Researcher: The target is phosphoenolpyruvate guanylyltransferase from Acidimicrobiia, with this sequence: MVPSDAAVVLVPLKSFGSAKSRLGDLLDPAQRSALVRSMAEVVLAAASPLRTVVVCDDDEVADFARNLGAAVVSTPPDGLNESLQTAVERAAAAGVRRVMVVPGDLPFASDLARFADPADDGVLMVADRHGEGTNLLSFAPASGFRLQYGPGSFDAHSVEARRLGLALRVVEDEAIAWDVDEPEDLSPPTSLGSLPEWLPDVETCRHP

The starting design is a 76-residue minibinder: LEELYRLARHYERTLRLKRRSIRRLQRQLQEAEERGGEEDKEEIKALKELIEDVKARQAYVKAKLQAVREEIRRRQ

Modelled complex:
Amino acid sequence: MVPSDAAVVLVPLKSFGSAKSRLGDLLDPAQRSALVRSMAEVVLAAASPLRTVVVCDDDEVADFARNLGAAVVSTPPDGLNESLQTAVERAAAAGVRRVMVVPGDLPFASDLARFADPADDGVLMVADRHGEGTNLLSFAPASGFRLQYGPGSFDAHSVEARRLGLALRVVEDEAIAWDVDEPEDLSPPTSLGSLPEWLPDVETCRHP
Amino acid sequence: LEELYRLARHYERTLRLKRRSIRRLQRQLQEAEERGGEEDKEEIKALKELIEDVKARQAYVKAKLQAVREEIRRRQ
């Protein structure tokens, strides 16, 4: 029997008002907020049927997460790694065997449970499409694994897995590797599909 | 042809990031070797292995970029 609390998905989310400022030349603040919410909904839905915890320090994000059926870990603004580490420690104390950390900006995410096998005692990772960031990280919360998000996190997490002697499996997954942070990210390869149609047409952004 | 230019820019960015990654890892390795403690042995081993993996990935991406650039030239 694999109970629903054997694995937990942690989704860190920043405030909607400050998100994705690098898209400001293409999208106004309301459009950026709508995009960020849309992608977070995709990620939270992709985590089903696993239990999902949103890690945040913003009340609007917390309300959003609860309305979508996610639990919330609300921490002081200590930084991303510290907030996530708090959530991992709570999972370990609760007897959770796998934690999966997934950012909220993966618009093509689906079926995340395939990465959270509780019988797996190693580390599983999916990089971003440049091999720089960590778009999915699955590990045992009691392993002592140190979270090191930031520039070069994929390499830092790879070193950490090896330092602890944990088996490391790197999965190539084009859909999970596609995160949205810059204007170029709004033009995904046709093979991944299209972003939501409610996004403004580039032609309509031209001045008449 | 537009797809080929986009792919070239993608690989070019990947190569810039891999150069930065190799420099970061080499600095981390040097620092760990200077500490030289028993607790640093596993970190040193992990860093050496990872540097070789990243260099192999860098070489792969260089070959892919070269192939894309040659195909662009062939179509012009």
């Amino acid at each position: 029997m694999v109970p629903s609390d054997a694995a937990v998905v942690l989704v860190p989310l920043k405030s909607f008002g400050s998100a994705k400022s690098r898209l400001g030349d293409l999208l106004d603040p309301a459009q950026r907020s709508a995009l960020v919410r849309s992608m977070a909904e995709v990620v939270l839905a992709a985590a089903s049927p696993l239990r999902t915890v949103v890690v945040c320090d913003d009340d609007e994000v917390a309300d959003f997460a609860r309305n979508l059926g996610a639990a919330v870990v609300s921490t002081p603004p200590d930084g991303l790694n510290e907030s996530l580490q708090t959530a991992v420690e709570r999972a370990a104390a609760a007897g959770v065997r796998r934690v999966m950390v997934v950012p909220g900006d993966l618009p093509f995410a689906s079926d995340l449970a395939r990465f959270a096998d509780p019988a797996d005692d190693g580390v599983l990772m999916v990089a971003d499409r440049h091999g720089e960031g960590t778009n999915l990280l699955s590990f045992a919360p009691a392993s002592g694994f140190r979270l090191q998000y930031g520039p070069g996190s994929f390499d830092a997490h790879s070193v950490e897995a090896r330092r602890l002697g944990l088996a490391l499996r790197v999965v190539e997954d084009e859909a999970i590797a596609w995160d949205v942070d810059e204007p170029e990210d709004l033009s995904p390869p046709t093979s991944l599909g299209s972003l939501p149609e409610w996004l403004p047409d580039v032609e309509t952004c031209r001045h008449p | 042809l537009e797809e080929l230019y986009r792919l070239a820019r993608h690989y070019e960015r990947t190569l810039r990031l891999k150069r930065r990654s190799i420099r970061r890892l080499q600095r981390q390795l040097q620092e760990a070797e200077e500490r030289g403690g028993e607790e640093d042995k596993e970190e040193i081993k992990a860093l050496k292995e990872l540097i070789e993996d990243v260099k192999a990935r860098q070489a792969y991406v260089k070959a892919k970029l070269q192939a894309v650039r040659e195909e662009i030239r062939r179509r012009q």

Where do they meet?

Modeller: The binder's first helix lies along a target loop containing R129, H130 and E132, and also reaches the target's P151, D155 and E182. Its second helix rests against a target helix carrying D155, S158, V159 and R162. Every structure and outcome here comes from a computer prediction, with no experiment to confirm it.

Researcher: What does S21->R do in the binder's first helix?

Modeller: It is predicted to bind worse than the start. S21 hydrogen-bonds to the target's D155, and with arginine the binder has no reliable placement. Arginine could in principle pair with aspartate, but it may be too long for a gap that serine spans.

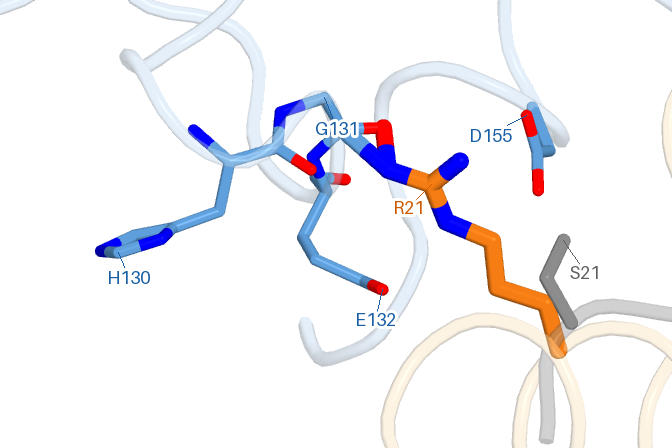
S21->R near target H130, G131, E132 and D155, with the old side chain gray, the new one orange and target residues blue. In every panel, a dashed line is a polar contact in that particular model; only those that persist from model to model count as bonds in the text.

Researcher: And L25->M, a turn further along?

Modeller: That design is also a poorer predicted binder than the start. L25 rests against the target's D155, while the methionine version has no convincing arrangement on the target. Both are hydrophobic, so leucine's branched, less flexible shape may matter.

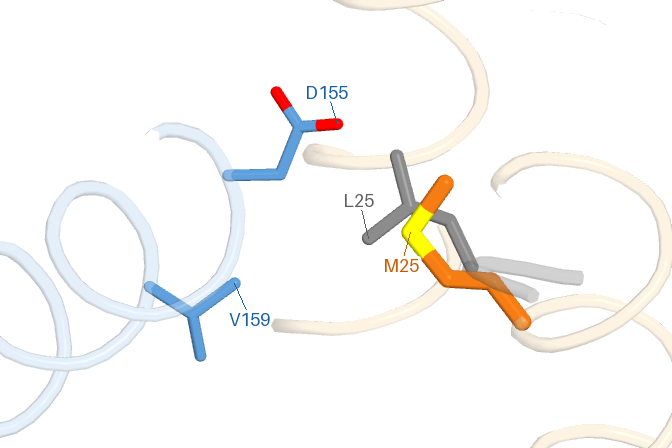
L25->M beside target D155 and V159.

Researcher: How does K18->L compare?

Modeller: It is predicted to bind about as well, so the start remains the best design so far. K18 hydrogen-bonds to the backbone of target G131, whereas leucine makes no lasting contact. The binder shifts: its R13 and R16 gain contacts with target E182, its R20 nears the like-charged target R22, and its D53 loses a salt bridge to target R162. These gains and losses may cancel.

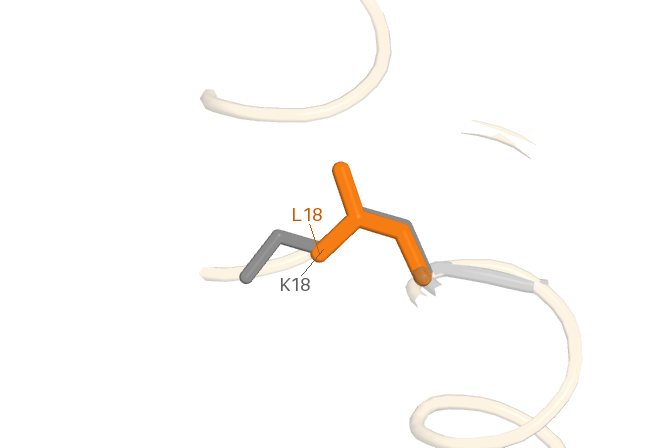
K18->L, with the old binder overlaid on the new pose and no target residue close enough to draw.

Researcher: What about D53->E in the second helix?

Modeller: This is predicted to bind better and becomes the best design so far. Both acids form a salt bridge with the target's R162. Glutamate's extra carbon may allow better geometry, but it also comes near the negative target D155, so the contacts alone don't explain the gain.

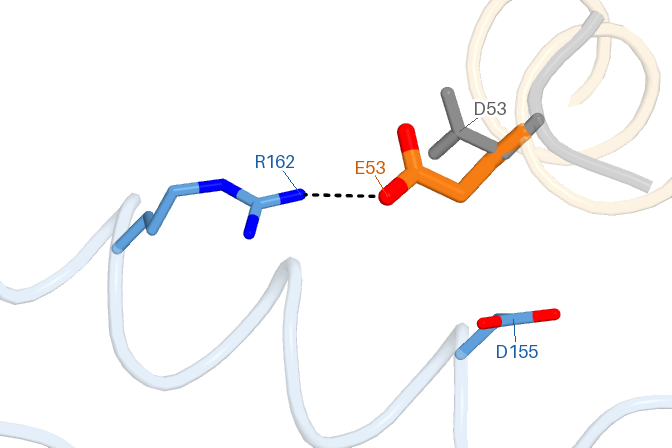
D53->E with target D155 and R162, the old binder overlaid on the new pose.

Researcher: With E53 in place, what does R57->G do?

Modeller: The design is predicted to bind far worse. In the best design so far, R57 lies against the target's D155 and pairs with its charge. With glycine, no dependable complex emerges. Losing that pairing is a plausible cause, though glycine also tends to destabilize helices.

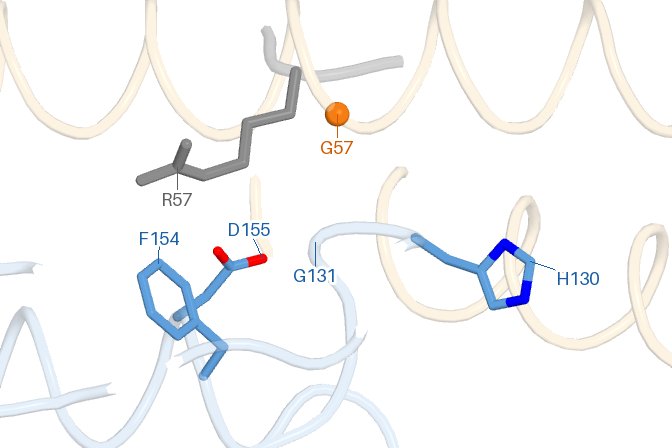
R57->G near target H130, G131, F154 and D155.

Researcher: Back in the first helix, how does R13->Y fare?

Modeller: It is a much poorer predicted binder than the best design so far. R13, though close to the positive target R129, touches H130 and forms salt bridges with E182 and D185. Tyrosine leaves the binder's position uncertain, perhaps because its ring offers those acids no opposite charge.

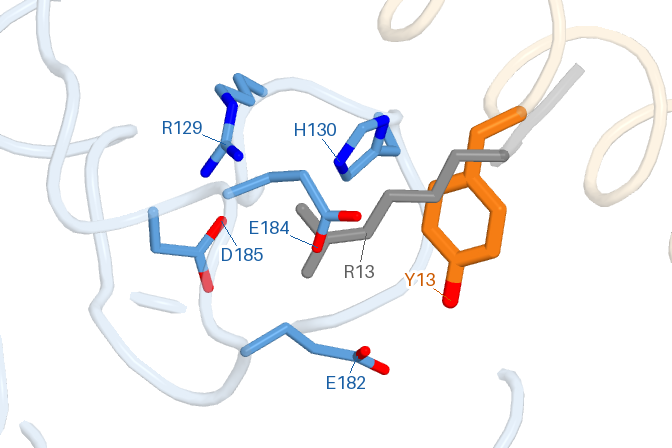
R13->Y among target R129, H130, E182, E184 and D185.

Researcher: What happens with H10->S, a turn earlier?

Modeller: Predicted binding is essentially unchanged, and H10 stays. Histidine sits against the target's R129 and H130 and hydrogen-bonds to the R129 backbone. Serine only grazes those residues, which suggests that the histidine's contacts contribute little.

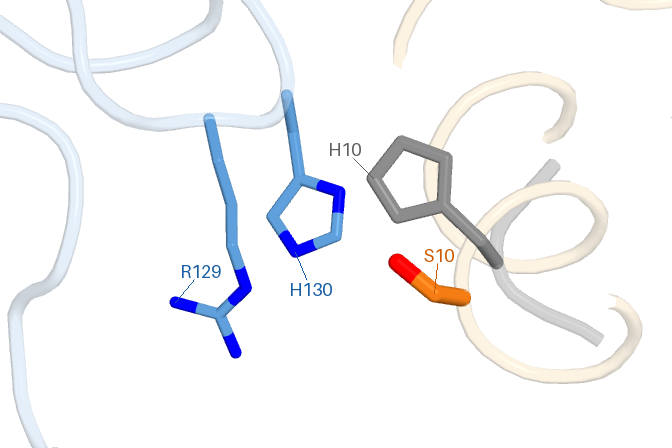
H10->S beside target R129 and H130.

Researcher: And R13->N?

Modeller: That is predicted to bind far worse than the best design so far, and the binder finds no clear placement. Asparagine can hydrogen-bond, but it is short and neutral, so it probably cannot replace arginine's salt bridges to the target's E182 and D185.

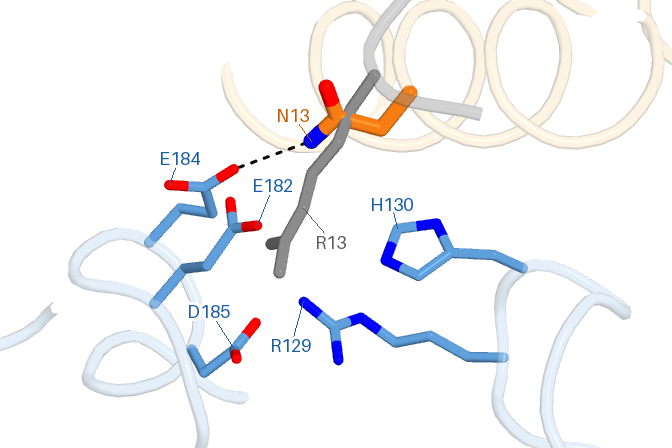
R13->N near target R129, H130, E182, E184 and D185.

Researcher: What does L17->R give in the same helix?

Modeller: A much poorer predicted binder. L17 nestles against the target's H130 and E132, and with arginine the modelled complex becomes unreliable. A nearby glutamate might seem to invite a positive charge, but this spot appears to favor compact, nonpolar contact.

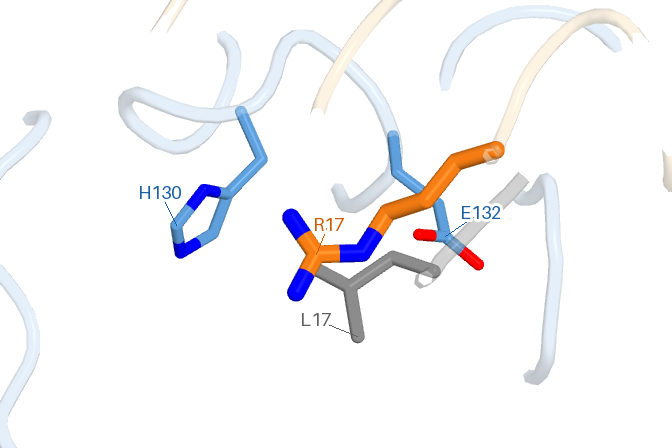
L17->R beside target H130 and E132.

Researcher: How about R13->E?

Modeller: It is predicted to bind far worse than the best design so far, with no trustworthy arrangement on the target. The change puts a negative charge where arginine pairs with the target's E182 and D185, probably turning attraction into repulsion.

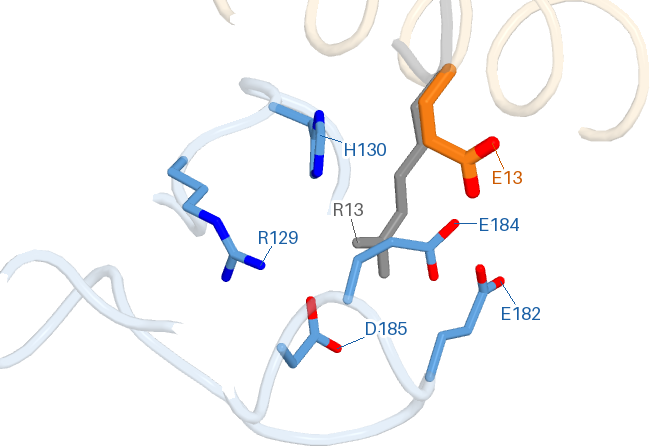
R13->E overlaid on the earlier design's pose, with target R129, H130, E182, E184 and D185.

Researcher: What is the effect of T14->S next door?

Modeller: The design is a far poorer predicted binder. T14 both hydrogen-bonds to the target's H130 and presses against it, while the serine version cannot be placed with confidence. Serine keeps the hydroxyl, so the missing methyl group may be what fills the space and holds that hydroxyl in position.

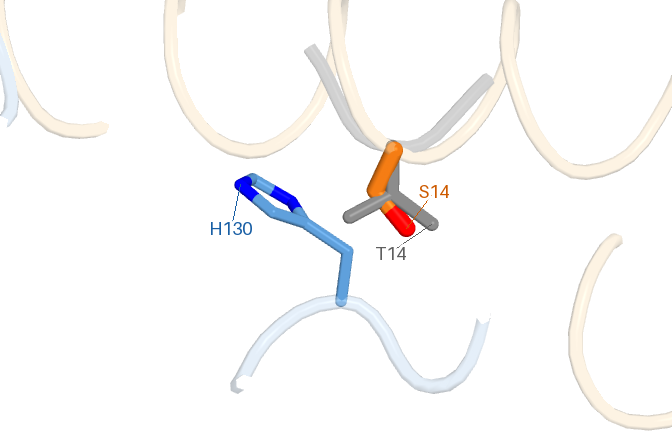
T14->S beside target H130.

Researcher: In the second helix, what about L50->R?

Modeller: This is predicted to bind much worse. In the best design so far, L50 lies against the target's D155 and A156. Arginine yields no credible complex, presumably because a long, charged side chain is hard to accommodate where the helices meet.

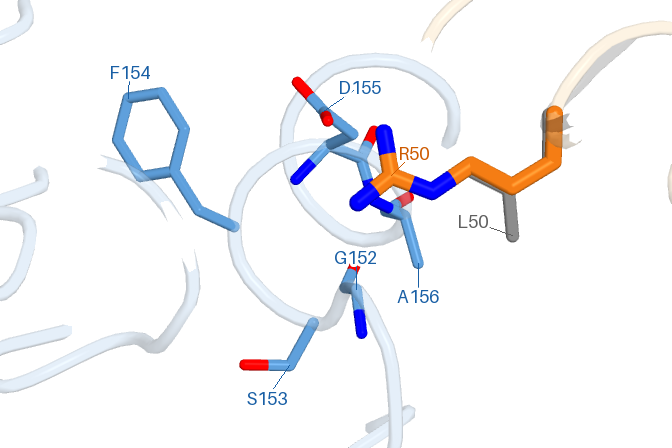
L50->R overlaid on the earlier design's pose, with target G152, S153, F154, D155 and A156.

Researcher: And E43->L, earlier in that helix?

Modeller: It is a better predicted binder, so L43 joins E53 in the best design so far. E43 has no consistent contact with the target, whereas leucine leans on the target's R163. Arginine has a hydrocarbon stem below its charged tip, and leucine may gain by covering it.

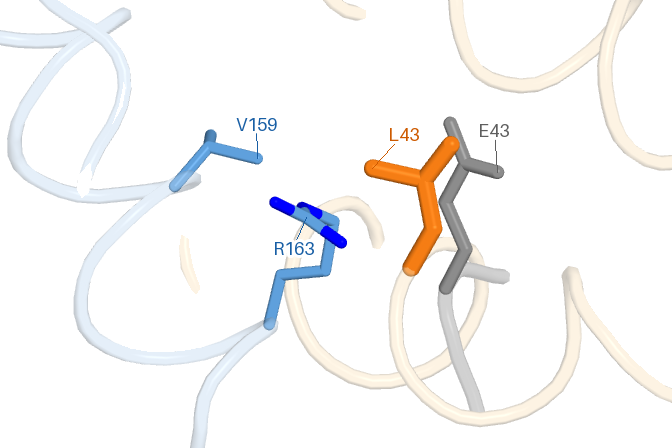
E43->L with target V159 and R163, the old binder overlaid on the new pose.

Researcher: How does R13->K fare on that design?

Modeller: It is predicted to bind better, and K13 is carried forward. Lysine keeps the contact with the target's H130 and the salt bridge to E182. Arginine in the preceding design also sits near the positive target R22, and lysine does not, which may ease repulsion. Alongside tyrosine, asparagine and glutamate, this suggests that the position needs a positive charge.

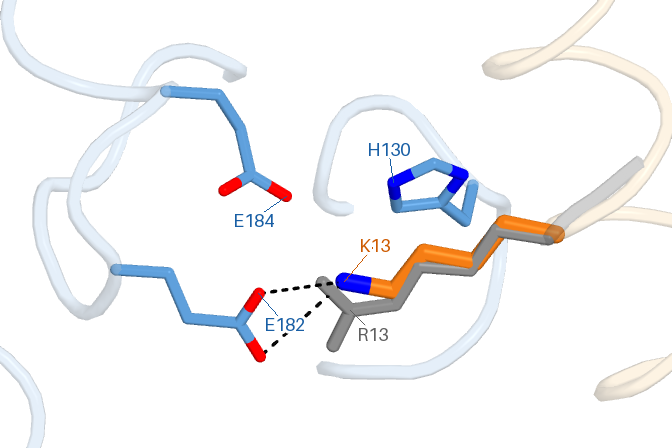
R13->K with target H130, E182 and E184.

Researcher: What does E42->D do in the second helix?

Modeller: It is predicted to bind about the same as the best design so far, which keeps E42. Either acid only brushes the target's R163, so side-chain length seems to matter little at this edge.

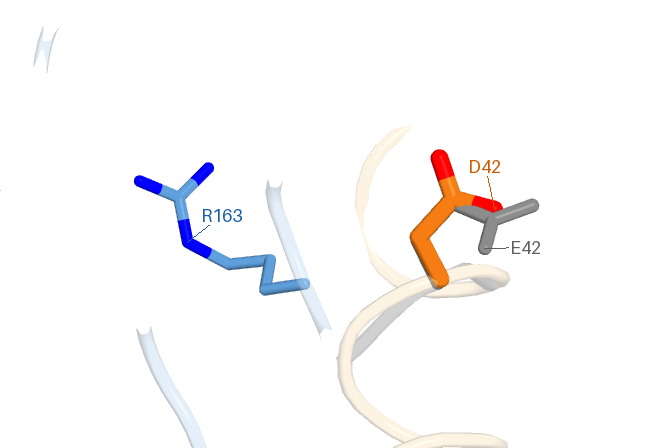
E42->D near target R163.

Researcher: And E3->Y, near the binder's N-terminus?

Modeller: The design is a comparable predicted binder, and the change is not kept. E3 hardly reaches the target's R206, and tyrosine finds no regular partner. The binder's K13 also comes near target R22 without an evident penalty, so avoiding that repulsion may not fully explain lysine's advantage.

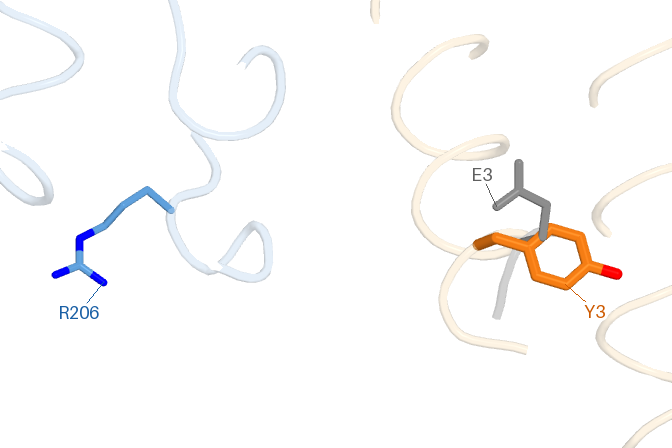
E3->Y near target R206.

Researcher: What about V54->A in the second helix?

Modeller: Predicted binding stays about level, so V54 remains. Valine skims the target's D155, and alanine loses that contact. The binder's K18 trades its hydrogen bond to target G131 for a salt bridge to D155, while its L50 moves from D155 to target R162. The interface seems able to adjust around the smaller residue.

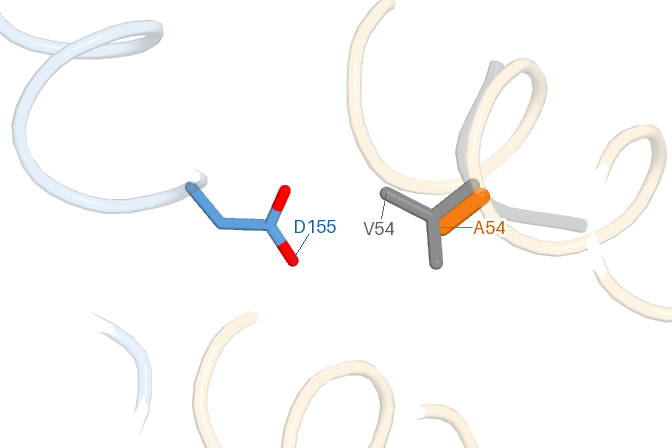
V54->A near target D155.

Researcher: How does L50->I compare?

Modeller: It is predicted to bind far better and becomes the best design so far. Leucine here touches the target's D155, S158 and V159, while isoleucine keeps to S158 and V159. The binder's K18 gains a salt bridge to D155 and contact with target G131, and its A46 reaches target R163. Isoleucine branches closer to the backbone, which may let the helices seat more snugly. The K18 salt bridge is unlikely to be the whole reason, since it also appears with V54->A.

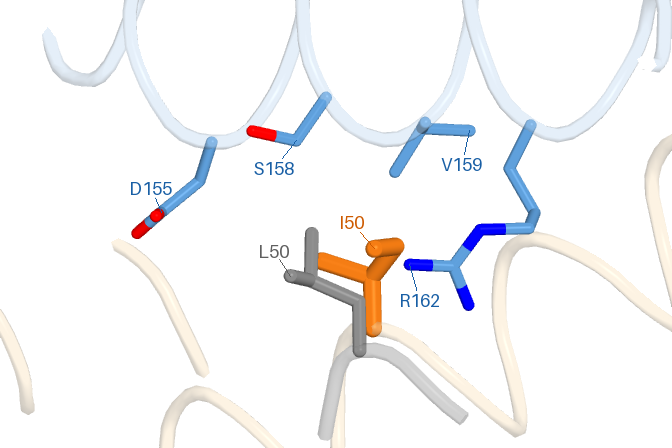
L50->I with target D155, S158, V159 and R162.

Researcher: Which design is best overall?

Modeller: The one combining D53->E, E43->L, R13->K and L50->I. It is predicted to bind far better than the start, and its interface is modelled with confidence.

Its sequence is: LEELYRLARHYEKTLRLKRRSIRRLQRQLQEAEERGGEEDKELIKALKEIIEEVKARQAYVKAKLQAVREEIRRRQ

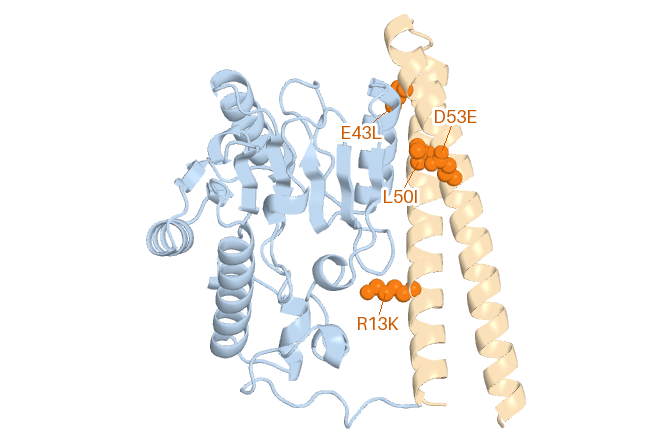
The whole final complex, with the target pale blue, the binder pale orange and side chains that differ from the start as orange spheres.

Researcher: So what does this target want from a binder?

Modeller: Around the target's H130, the predictions favor a close fit from the binder's T14 and L17, plus a positive residue at position 13 to pair with target E182. Lysine does best among those tried. Near target D155, they favor the small, hydrogen-bonding S21 and the branched L25. They also favor keeping R57, although its salt bridge to D155 is not a steady feature of the final complex.

Along the target helix, they favor nonpolar contact: the binder's I50 against S158 and V159, and its L43 against R163, with A46 and L47 also covering V159. The binder's E53, joined by E49, pairs with target R162. Binder positions 3, 10, 18, 42 and 54 tolerate the changes tried.

The predictions argue against arginine at binder positions 17, 21 and 50, even with target acids nearby. They also argue against losing the positive charge at 13, putting glycine at 57, or assuming that a similar side chain can stand in for T14 or L25.